The site on transcription factor Adf-1 from Eumeta variegata poses a problem of charge and solvation. It is mostly helical and rich in aspartate and glutamate, with basic and hydrophobic side chains scattered among them, so an antibody must make up for the water it displaces from many polar groups.

The target sequence was: MTDDLIELVRQRKVIYDSKCKDYKDHFMRNAAWEEIAEILEQPVNKCKDDWAKLRNAFASALKRRRNKKSGQAAAALVPWKYEESLSFLLPYMECRSTKQM

The starting antibody Fv was: VH: QVQLVQSGGGVVQPRRSLRLSCAASGFTSNNPQMHWVRQAPGKGLEWVAVIGPTPSLTYYADSVKGRFTVSRDNSKNTLYLQMNSLRAEDTSVYYCARAEPFPLSPFGFIEVMATWGQGTLVTVSS VL: QPVLTQPPSASGSPGQRVTISCSGSSSNIGGNYVNWYQQLPGTAPKLLIYSNNKRPSGVPDRFSGSKSGTSASLAISGLQSEDEAVYYCAAQKKRRALAWVFGGGTKLTVL

Backbone model:
């Protein structure tokens, strides 16, 4: 279910791609979430809340990886379970603004 | 343009194992969903397995769950199907398929099986 | 056995219109997108229709798709001899974003 949510969001760029022409369009973003919720057979707000938690956890995982590179041994760092699955977010996350997705 | 070249088929006895390969050639800048779809002689298509952009996201048809394992090596652009405990009913042409992004107006894309390999025959026979 | 039900055969004469039905359920077609595939003899399937009614580049506009409720339909107008093939509907399953199911296929004969 978490893996399914990640994949469905990846296919709906309006949710995470600030360069998408409809990115600031609340109707289009809500429509994307309603479709995801219909497919997952879950409440819309649960899908949104779960995604927010995943996005925040990913930002935290990236911060930990950057801090370990400063102190070396980054190759020994155990990746967070969904870090690879969420790697499509990397182009939309800046070092100073990773708190916004 | 991406092409899929399959290998690893053949004749094998029941309860034995076989590994199929599906190598992508041409330029690719992403790691799309990859699928296995099989077709028994004279029969229709049966979806078998999928692996997501990362190796941890996999689903299997009930008919193969626990016996088949899909995997991928993104550094080699190669998809694998490990088939264990083979049965006569596993005899089929096995296709690999690459999901391709298509527009899903107004808010993104949908990935659908669009690029297919040539098929590899697996015959399970005593 | 296929999860999606299609008639096993269909036929039409050149120039005519034929439709091929695909019946599913609320757990697949009724909440997801339907694709159609054409399989010519001895070849791999080819994507014909995606997202219910959209044609990929290179597919003639005489092929069209539609969806209503838990059913989908492929229509072929201006039937040609090269349209003789097996046609499959496909849909994703709910709760499994990447899992697919196929119909049993419809063998189209051009008379």
């Amino acid at each position: 279910m978490t893996d399914d949510l990640i994949e469905l969001v990846r296919q709906r760029k309006v949710i995470y791609d600030s360069k998408c022409k409809d990115y600031k369009d609340h109707f289009m973003r809500n429509a994307a979430w309603e479709e995801i919720a219909e497919i997952l057979e879950q409440p819309v707000n649960k899908c949104k809340d779960d995604w927010a938690k995943l996005r925040n956890a990913f930002a935290s995982a990236l911060k930990r990886r950057r801090n370990k590179k400063s102190g070396q041994a980054a190759a020994a760092l155990v990746p967070w379970k969904y870090e690879e699955s969420l790697s499509f977010l990397l182009p939309y996350m800046e070092c100073r603004s990773t708190k916004q997705m | 343009q991406v092409q899929l070249v399959q290998s690893g088929g053949g004749v094998v006895q029941p309860r034995r194992s076989l590994r199929l390969s599906c190598a992508a050639s041409g330029f690719t800048s992403n790691n799309p969903q990859m699928h296995w779809v099989r077709q028994a002689p004279g029969k229709g298509l049966e979806w078998v397995a999928v692996i997501g952009p990362t190796p941890s996201l996999t689903y299997y048809a009930d008919s193969v769950k626990g016996r088949f394992t899909v995997s991928r090596d993104n550094s080699k652009n190669t998809l694998y199907l490990q088939m264990n405990s083979l049965r006569a009913e596993d005899t089929s042409v096995y296709y690999c398929a690459r999901a391709e992004p298509f527009p899903l107006s107004p808010f993104g894309f949908i990935e659908v099986m669009a690029t297919w390999g040539q098929g590899t025959l697996v015959t399970v026979s005593s | 056995q296929p999860v999606l039900t299609q008639p096993p055969s269909a036929s039409g004469s050149p120039g005519q219109r034929v439709t091929i039905s695909c019946s599913g359920s609320s757990s697949n077609i009724g909440g997801n997108y339907v694709n159609w595939y054409q399989q010519l003899p001895g070849t791999a399937p080819k994507l014909l229709i995606y997202s219910n009614n959209k044609r990929p580049s290179g597919v003639p506009d005489r092929f069209s798709g539609s969806k209503s409720g838990t059913s989908a339909s492929l229509a072929i107008s201006g039937l040609q001899s090269e349209d003789e093939a097996v046609y499959y509907c496909a849909a994703q399953k709910k709760r499994r974003a990447l899992a697919w199911v196929f119909g049993g296929g419809t063998k189209l004969t051009v008379l």

All structures and effects on binding here were computed from a model of the interface, and none was measured. Residues are numbered sequentially along each chain, not by an antibody scheme. Each round mutated the parent sequence, meaning the best design up to that point, and was compared with it.

## Round 1

Heavy-chain Pro32→Gly, Pro55→Val and Leu57→Phe were made together. Pro32 in CDR-H1 had no lasting target contact, while in CDR-H2 Pro55 grazed target Glu84 and Leu57 lay against target Asp3.

Predicted binding was stronger, and the variant became the parent sequence. Phe57 stayed on Asp3, and neither Gly32 nor Val55 held a contact. Light-chain Arg96 gained a salt bridge to target Asp4, and light-chain Ala97 reached target Glu7. The ring may have covered the helix better, but this round could not separate the mutations.

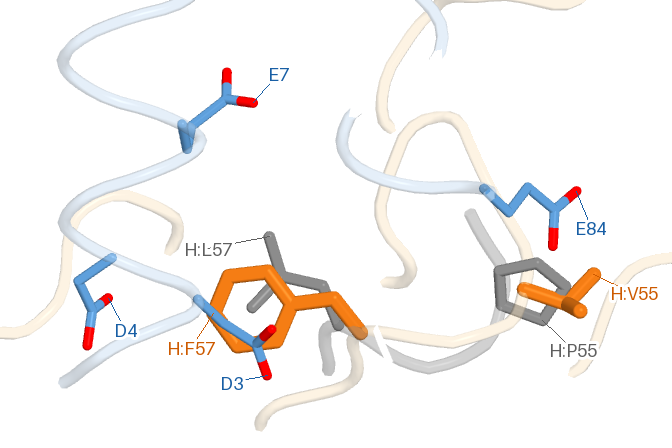
Heavy-chain Leu57→Phe and Pro55→Val, with old side chains gray, new ones orange, and target Asp3, Asp4, Glu7 and Glu84 blue. Dashes in these pictures mark polar contacts in a single prediction; some don't hold up in repeat predictions, and the text doesn't count them.

## Round 2

Heavy-chain Phe57→Ser was combined with light-chain Gly31→Tyr and Arg95→Trp. Phe57 had rested on target Asp3, and Gly31 in CDR-L1 had skimmed target Glu38 and Ile39. Arg95 in CDR-L3 had touched target Leu40 and Glu41 and shared a backbone hydrogen bond with Ile39.

The set was computed to be strongly unfavorable and was dropped. The antibody could not be placed reliably, leaving no contacts to explain the loss.

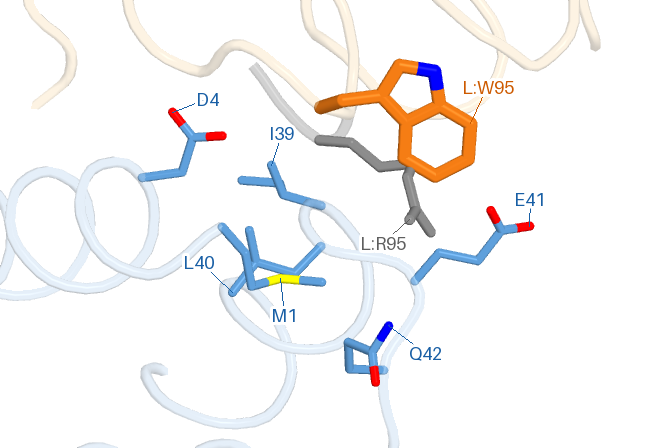
Light-chain Arg95→Trp with target Met1, Ile39, Leu40 and Glu41.

## Round 3

Heavy-chain Thr54→Ala trimmed a CDR-H2 side chain that had leaned on target Glu84.

Predicted binding was essentially unchanged, so threonine stayed. Ala54 only brushed Glu84. Heavy-chain Ser56 picked up target Ser85, while light-chain Arg96 lost its salt bridge to target Asp4, among other shifts that may have cancelled out.

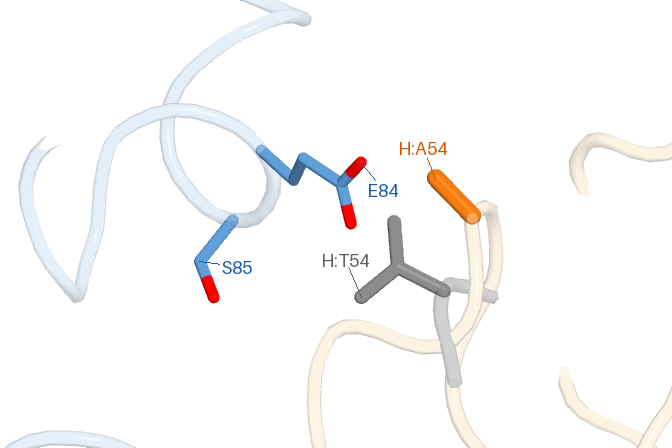
Heavy-chain Thr54→Ala with target Glu84 and Ser85.

## Round 4

This round joined heavy-chain Glu111→Ser to light-chain Tyr33→Gln and Ala97→His. Glu111 in CDR-H3 had formed a salt bridge with target Arg10, close to the like charge of target Glu7. Tyr33 in CDR-L1 had hydrogen-bonded to target Glu35. Ala97 in CDR-L3 had nestled against target Asp4, Glu7 and Leu8, with a backbone hydrogen bond to Asp4.

The mutations were expected to reduce affinity and were not kept. Ser111 hydrogen-bonded to Glu7 and Arg10, and His97 retained alanine's contacts, but Gln33 lost hold of the target. Giving up the tyrosine contact or the salt bridge could account for the decline.

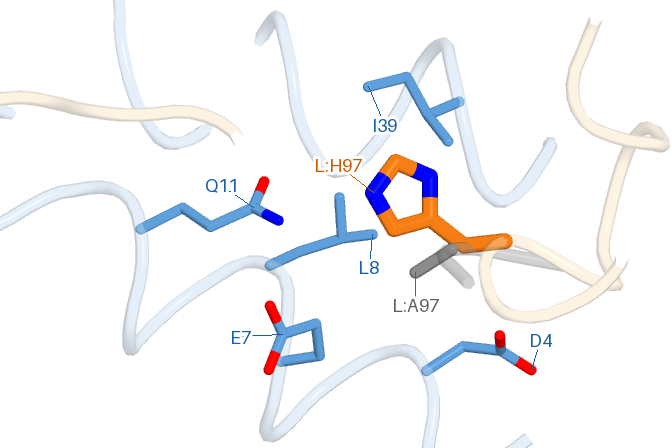
Light-chain Ala97→His with target Asp4, Glu7, Leu8, Gln11 and Ile39.

## Round 5

Light-chain Arg96→Lys altered the CDR-L3 residue that had formed a salt bridge with target Asp4.

The change was predicted to stabilize the complex and was carried forward. Lys96 itself scarcely reached Asp4. However, heavy-chain Phe57 now met target Asp4, heavy-chain Phe107 met target Ala31, and light-chain Asn32 met target Ile39. Releasing the salt bridge may have let the surrounding loops settle closer.

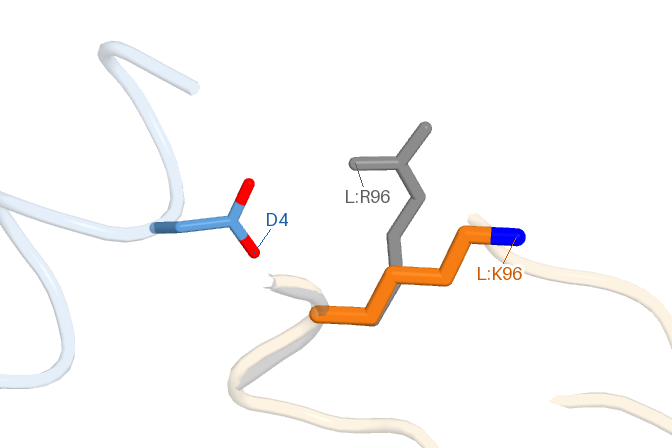
Light-chain Arg96→Lys with target Asp4.

## Round 6

Heavy-chain Thr54→Ser and Phe57→Ile accompanied light-chain Gly31→Pro. On the target, Thr54 had touched Glu84 and Ser85, Phe57 had covered Asp3, Asp4 and Glu7, and Gly31 had grazed Glu38 and Ile39.

Predicted binding was much weaker, and the parent sequence stood. Ser54 added a hydrogen bond to Glu84, and Pro31 pressed against Glu38 and Ile39. Ile57 touched Asp3 and Ser85 but left Asp4 and Glu7. Heavy-chain Phe107 also lost its backbone hydrogen bond to target Val14, and light-chain Asn32 left Ile39, suggesting that local gains came with a poorer overall fit.

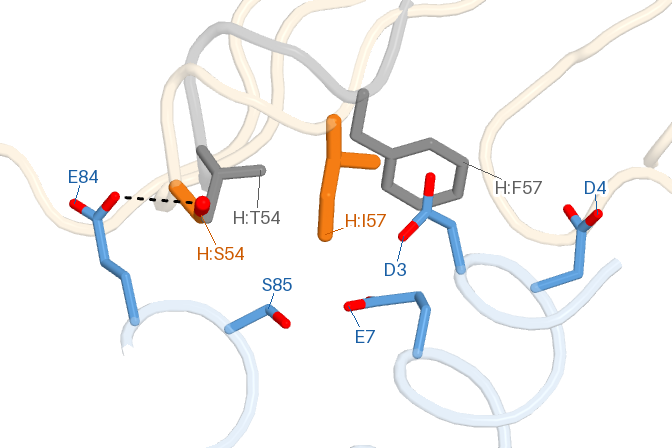
Heavy-chain Phe57→Ile and Thr54→Ser with target Asp3, Asp4, Glu7, Glu84 and Ser85.

## Round 7

Light-chain Asn32→Ser shortened a CDR-L1 residue that had lain against target Ile39.

This was computed to be unfavorable, and asparagine was retained. Ser32 made no persistent contact, and light-chain Lys94 lost its salt bridge to target Glu38. Serine was probably too short to support this edge of the interface.

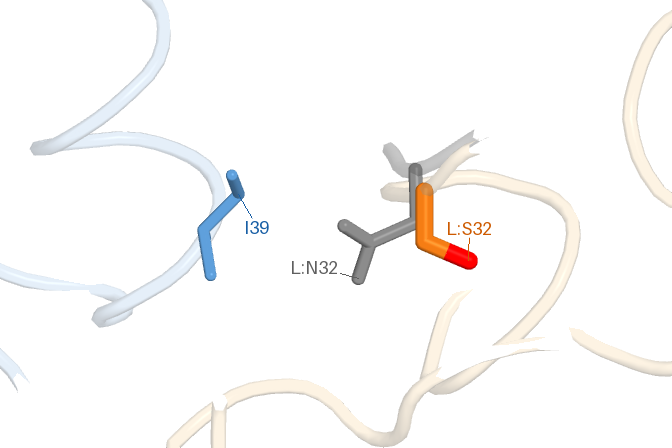
Light-chain Asn32→Ser with target Ile39.

## Round 8

Light-chain Ala97→Val enlarged the side chain that had sat among target Asp4, Glu7 and Leu8.

Expected affinity hardly moved, and alanine remained. Valine made the same contacts, including the backbone hydrogen bond to Asp4, so the extra bulk apparently fitted without adding anything useful.

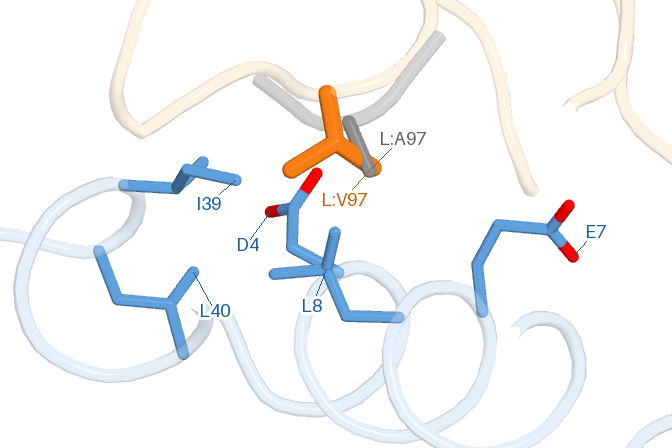
Light-chain Ala97→Val with target Asp4, Glu7, Leu8, Ile39 and Leu40.

## Round 9

Heavy-chain Thr54→Glu placed a carboxylate where threonine had touched target Glu84 and Ser85.

The mutation was predicted to destabilize the complex and was discarded. Glu54 lay near the negative charge of Glu84, and heavy-chain Phe57 and Tyr59 both lost contact with target Asp4. Since alanine had been tolerated here, charge repulsion was a likelier cause than the absence of threonine.

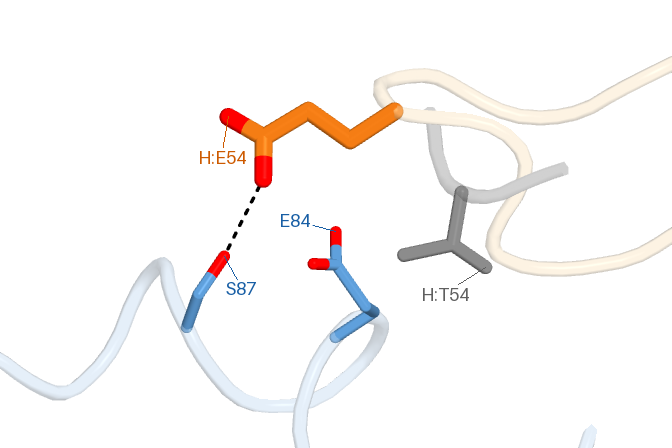
Heavy-chain Thr54→Glu with target Glu84 and Ser87, the old binder superimposed on the new pose.

## Round 10

The mutations were heavy-chain Phe57→Arg and Gly108→Phe, plus light-chain Tyr33→Trp. Phe57 had spanned target Asp3, Asp4 and Glu7, Gly108 in CDR-H3 had brushed target Gln11 and Lys13, and Tyr33 had hydrogen-bonded to target Glu35.

Together they were expected to reduce affinity sharply, and none was adopted. No dependable binding geometry emerged. Crowding by the larger rings was plausible, but no single cause could be identified.

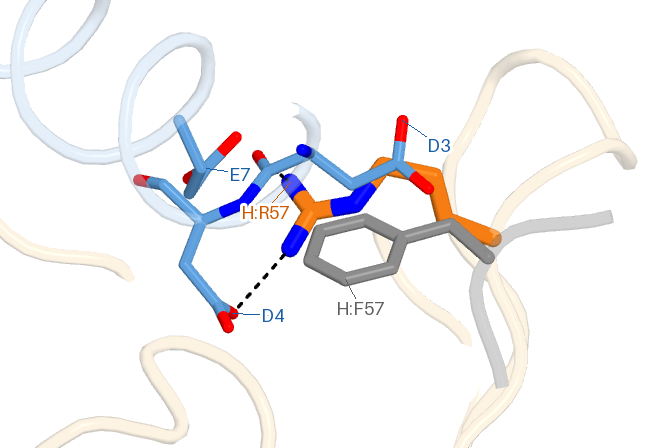
Heavy-chain Phe57→Arg with target Asp3, Asp4 and Glu7.

## Round 11

Heavy-chain Phe57→Leu put the starting residue in place of the ring that had covered target Asp3, Asp4 and Glu7.

Predicted binding was weaker, so phenylalanine stayed. Leucine reached only Asp3, and heavy-chain Tyr59 no longer rested against Asp4. This isolated the value of Phe57, whose broad, flat face probably suited the helix surface better than a branched chain.

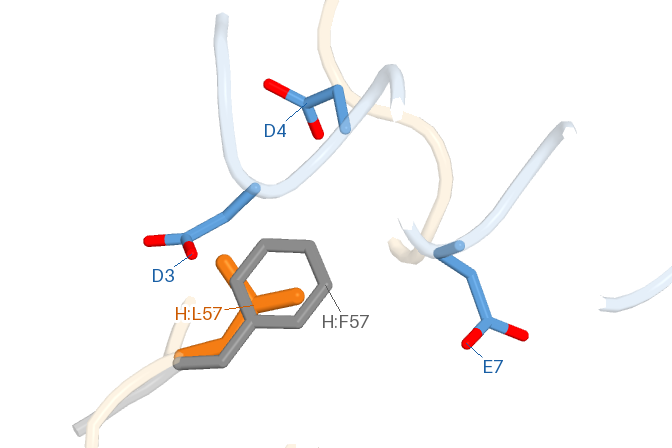
Heavy-chain Phe57→Leu with target Asp3, Asp4 and Glu7.

## Round 12

Heavy-chain Ser105→Pro changed a CDR-H3 residue that had made no sustained contact with the target.

The mutation was expected to enhance affinity and entered the parent sequence. Proline made no sustained contact either, so the contacts did not explain the gain. By restricting the backbone, it may have helped hold the loop in its binding shape.

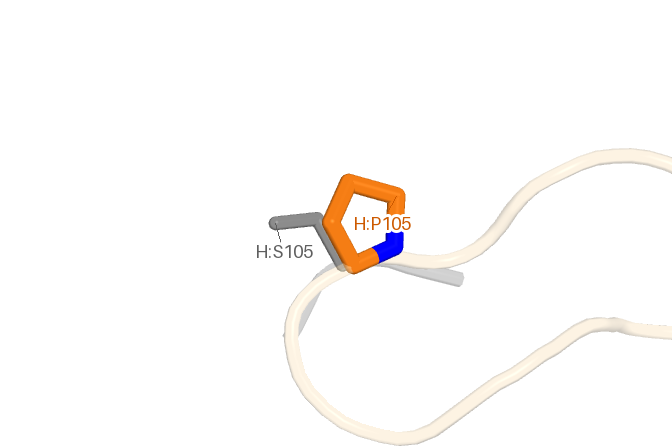
Heavy-chain Ser105→Pro, with no target residue near enough to draw.

## Round 13

Light-chain Trp100→Thr replaced a large CDR-L3 side chain that had not steadily engaged the target.

The computed effect was neutral, and the parent sequence was kept. Thr100 also stayed off the target, while light-chain Arg95 lost its contact with target Met1. Neither that contact nor the indole ring appeared essential.

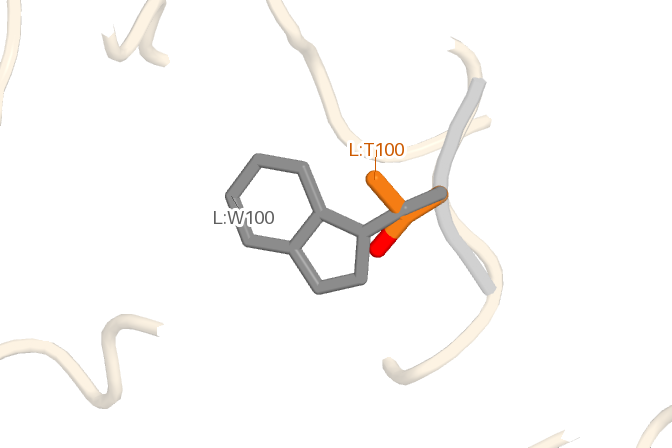
Light-chain Trp100→Thr, with no target residue close enough to show.

## Round 14

Heavy-chain Phe107→Leu was tried with light-chain Gly30→Arg and Arg95→His. Phe107 in CDR-H3 had lodged among target Arg12, Val14, Ala31, Ala32 and Glu35, with backbone hydrogen bonds to target Lys13 and Val14. Gly30 in CDR-L1 had skimmed target Glu38. Arg95 had touched target Met1 and Glu41 and bonded to the backbone of target Ile39.

The combination was computed to be unfavorable and was set aside. Leu107 kept the backbone bonds but otherwise touched only Ala32. Arg30 found no stable partner, and His95 exchanged the Ile39 bond for one to Glu41. Poorer filling of the Phe107 pocket was a likely contributor, though it was not tested alone.

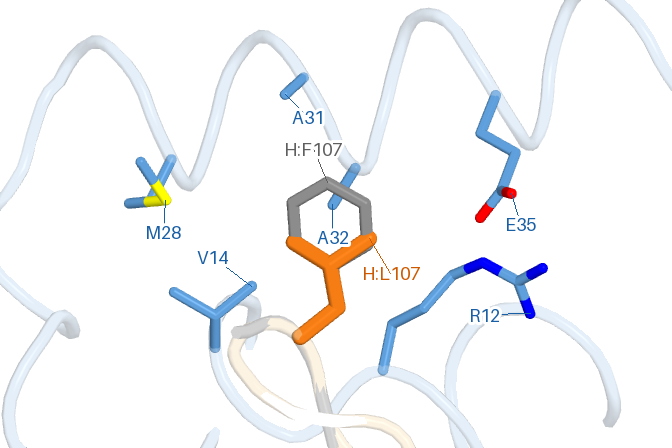
Heavy-chain Phe107→Leu with target Arg12, Val14, Met28, Ala31, Ala32 and Glu35.

## Round 15

Heavy-chain Pro53→Lys and Phe109→Ser came with light-chain Tyr33→His. Pro53 in CDR-H2 had lightly touched target Glu7 and Glu84. Phe109 in CDR-H3 had lain across target Arg10, Gln11 and Lys13, sharing a backbone hydrogen bond with Gln11, and Tyr33 had engaged target Glu35.

These changes were predicted to destabilize the complex greatly and were not retained. The modelled placement was too uncertain to interpret, although removing aromatic surface from both chains may have contributed.

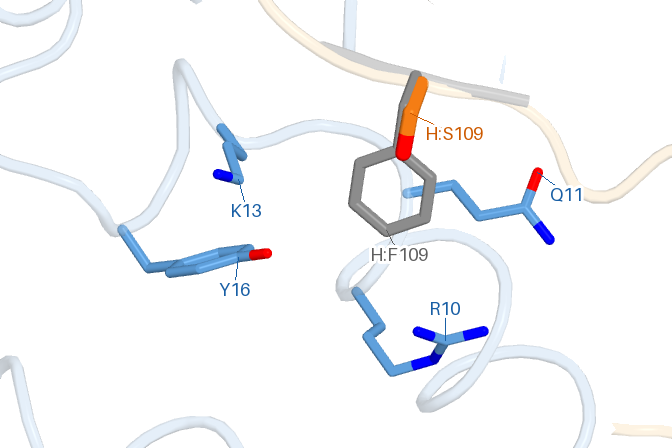
Heavy-chain Phe109→Ser with target Arg10, Gln11, Lys13 and Tyr16, the variant superimposed on the earlier design's pose.

## The resulting design

The best design came from round 12 and carried heavy-chain Pro32→Gly, Pro55→Val, Leu57→Phe and Ser105→Pro with light-chain Arg96→Lys. Its predicted binding was much stronger than that of the start, and its interface was modelled with moderate confidence.

Its sequence was: VH: QVQLVQSGGGVVQPRRSLRLSCAASGFTSNNGQMHWVRQAPGKGLEWVAVIGPTVSFTYYADSVKGRFTVSRDNSKNTLYLQMNSLRAEDTSVYYCARAEPFPLPPFGFIEVMATWGQGTLVTVSS VL: QPVLTQPPSASGSPGQRVTISCSGSSSNIGGNYVNWYQQLPGTAPKLLIYSNNKRPSGVPDRFSGSKSGTSASLAISGLQSEDEAVYYCAAQKKRKALAWVFGGGTKLTVL

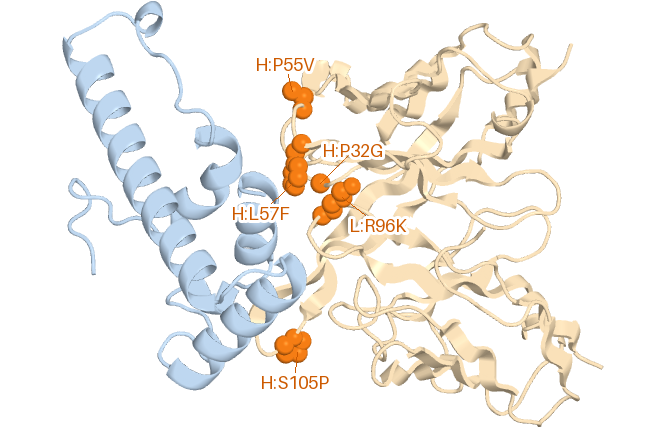
The whole final complex, with the target pale blue, the binder pale orange, and side chains that differ from the start as orange spheres.

The predictions favored aromatic coverage of this charged site. The clearest case was heavy-chain Phe57 over target Asp3 and Asp4. Heavy-chain Phe107 and Phe109 combined ring contacts with backbone hydrogen bonds to target Gln11, Lys13 and Val14, and light-chain Tyr33 engaged target Glu35, although these were only ever replaced alongside other mutations. The modelled polar links also included heavy-chain Gln33, Tyr59 and Glu111 to target Glu7, Asp4 and Arg10, respectively, and light-chain Lys94 to target Glu38.

Around this core, the predictions preferred proline to serine at heavy-chain 105, lysine to arginine at light-chain 96, and asparagine to serine at light-chain 32. They tolerated alanine at heavy-chain 54, valine at light-chain 97 and threonine at light-chain 100. They argued against an acidic side chain beside target Glu84, and against changing a contacting aromatic residue together with other positions.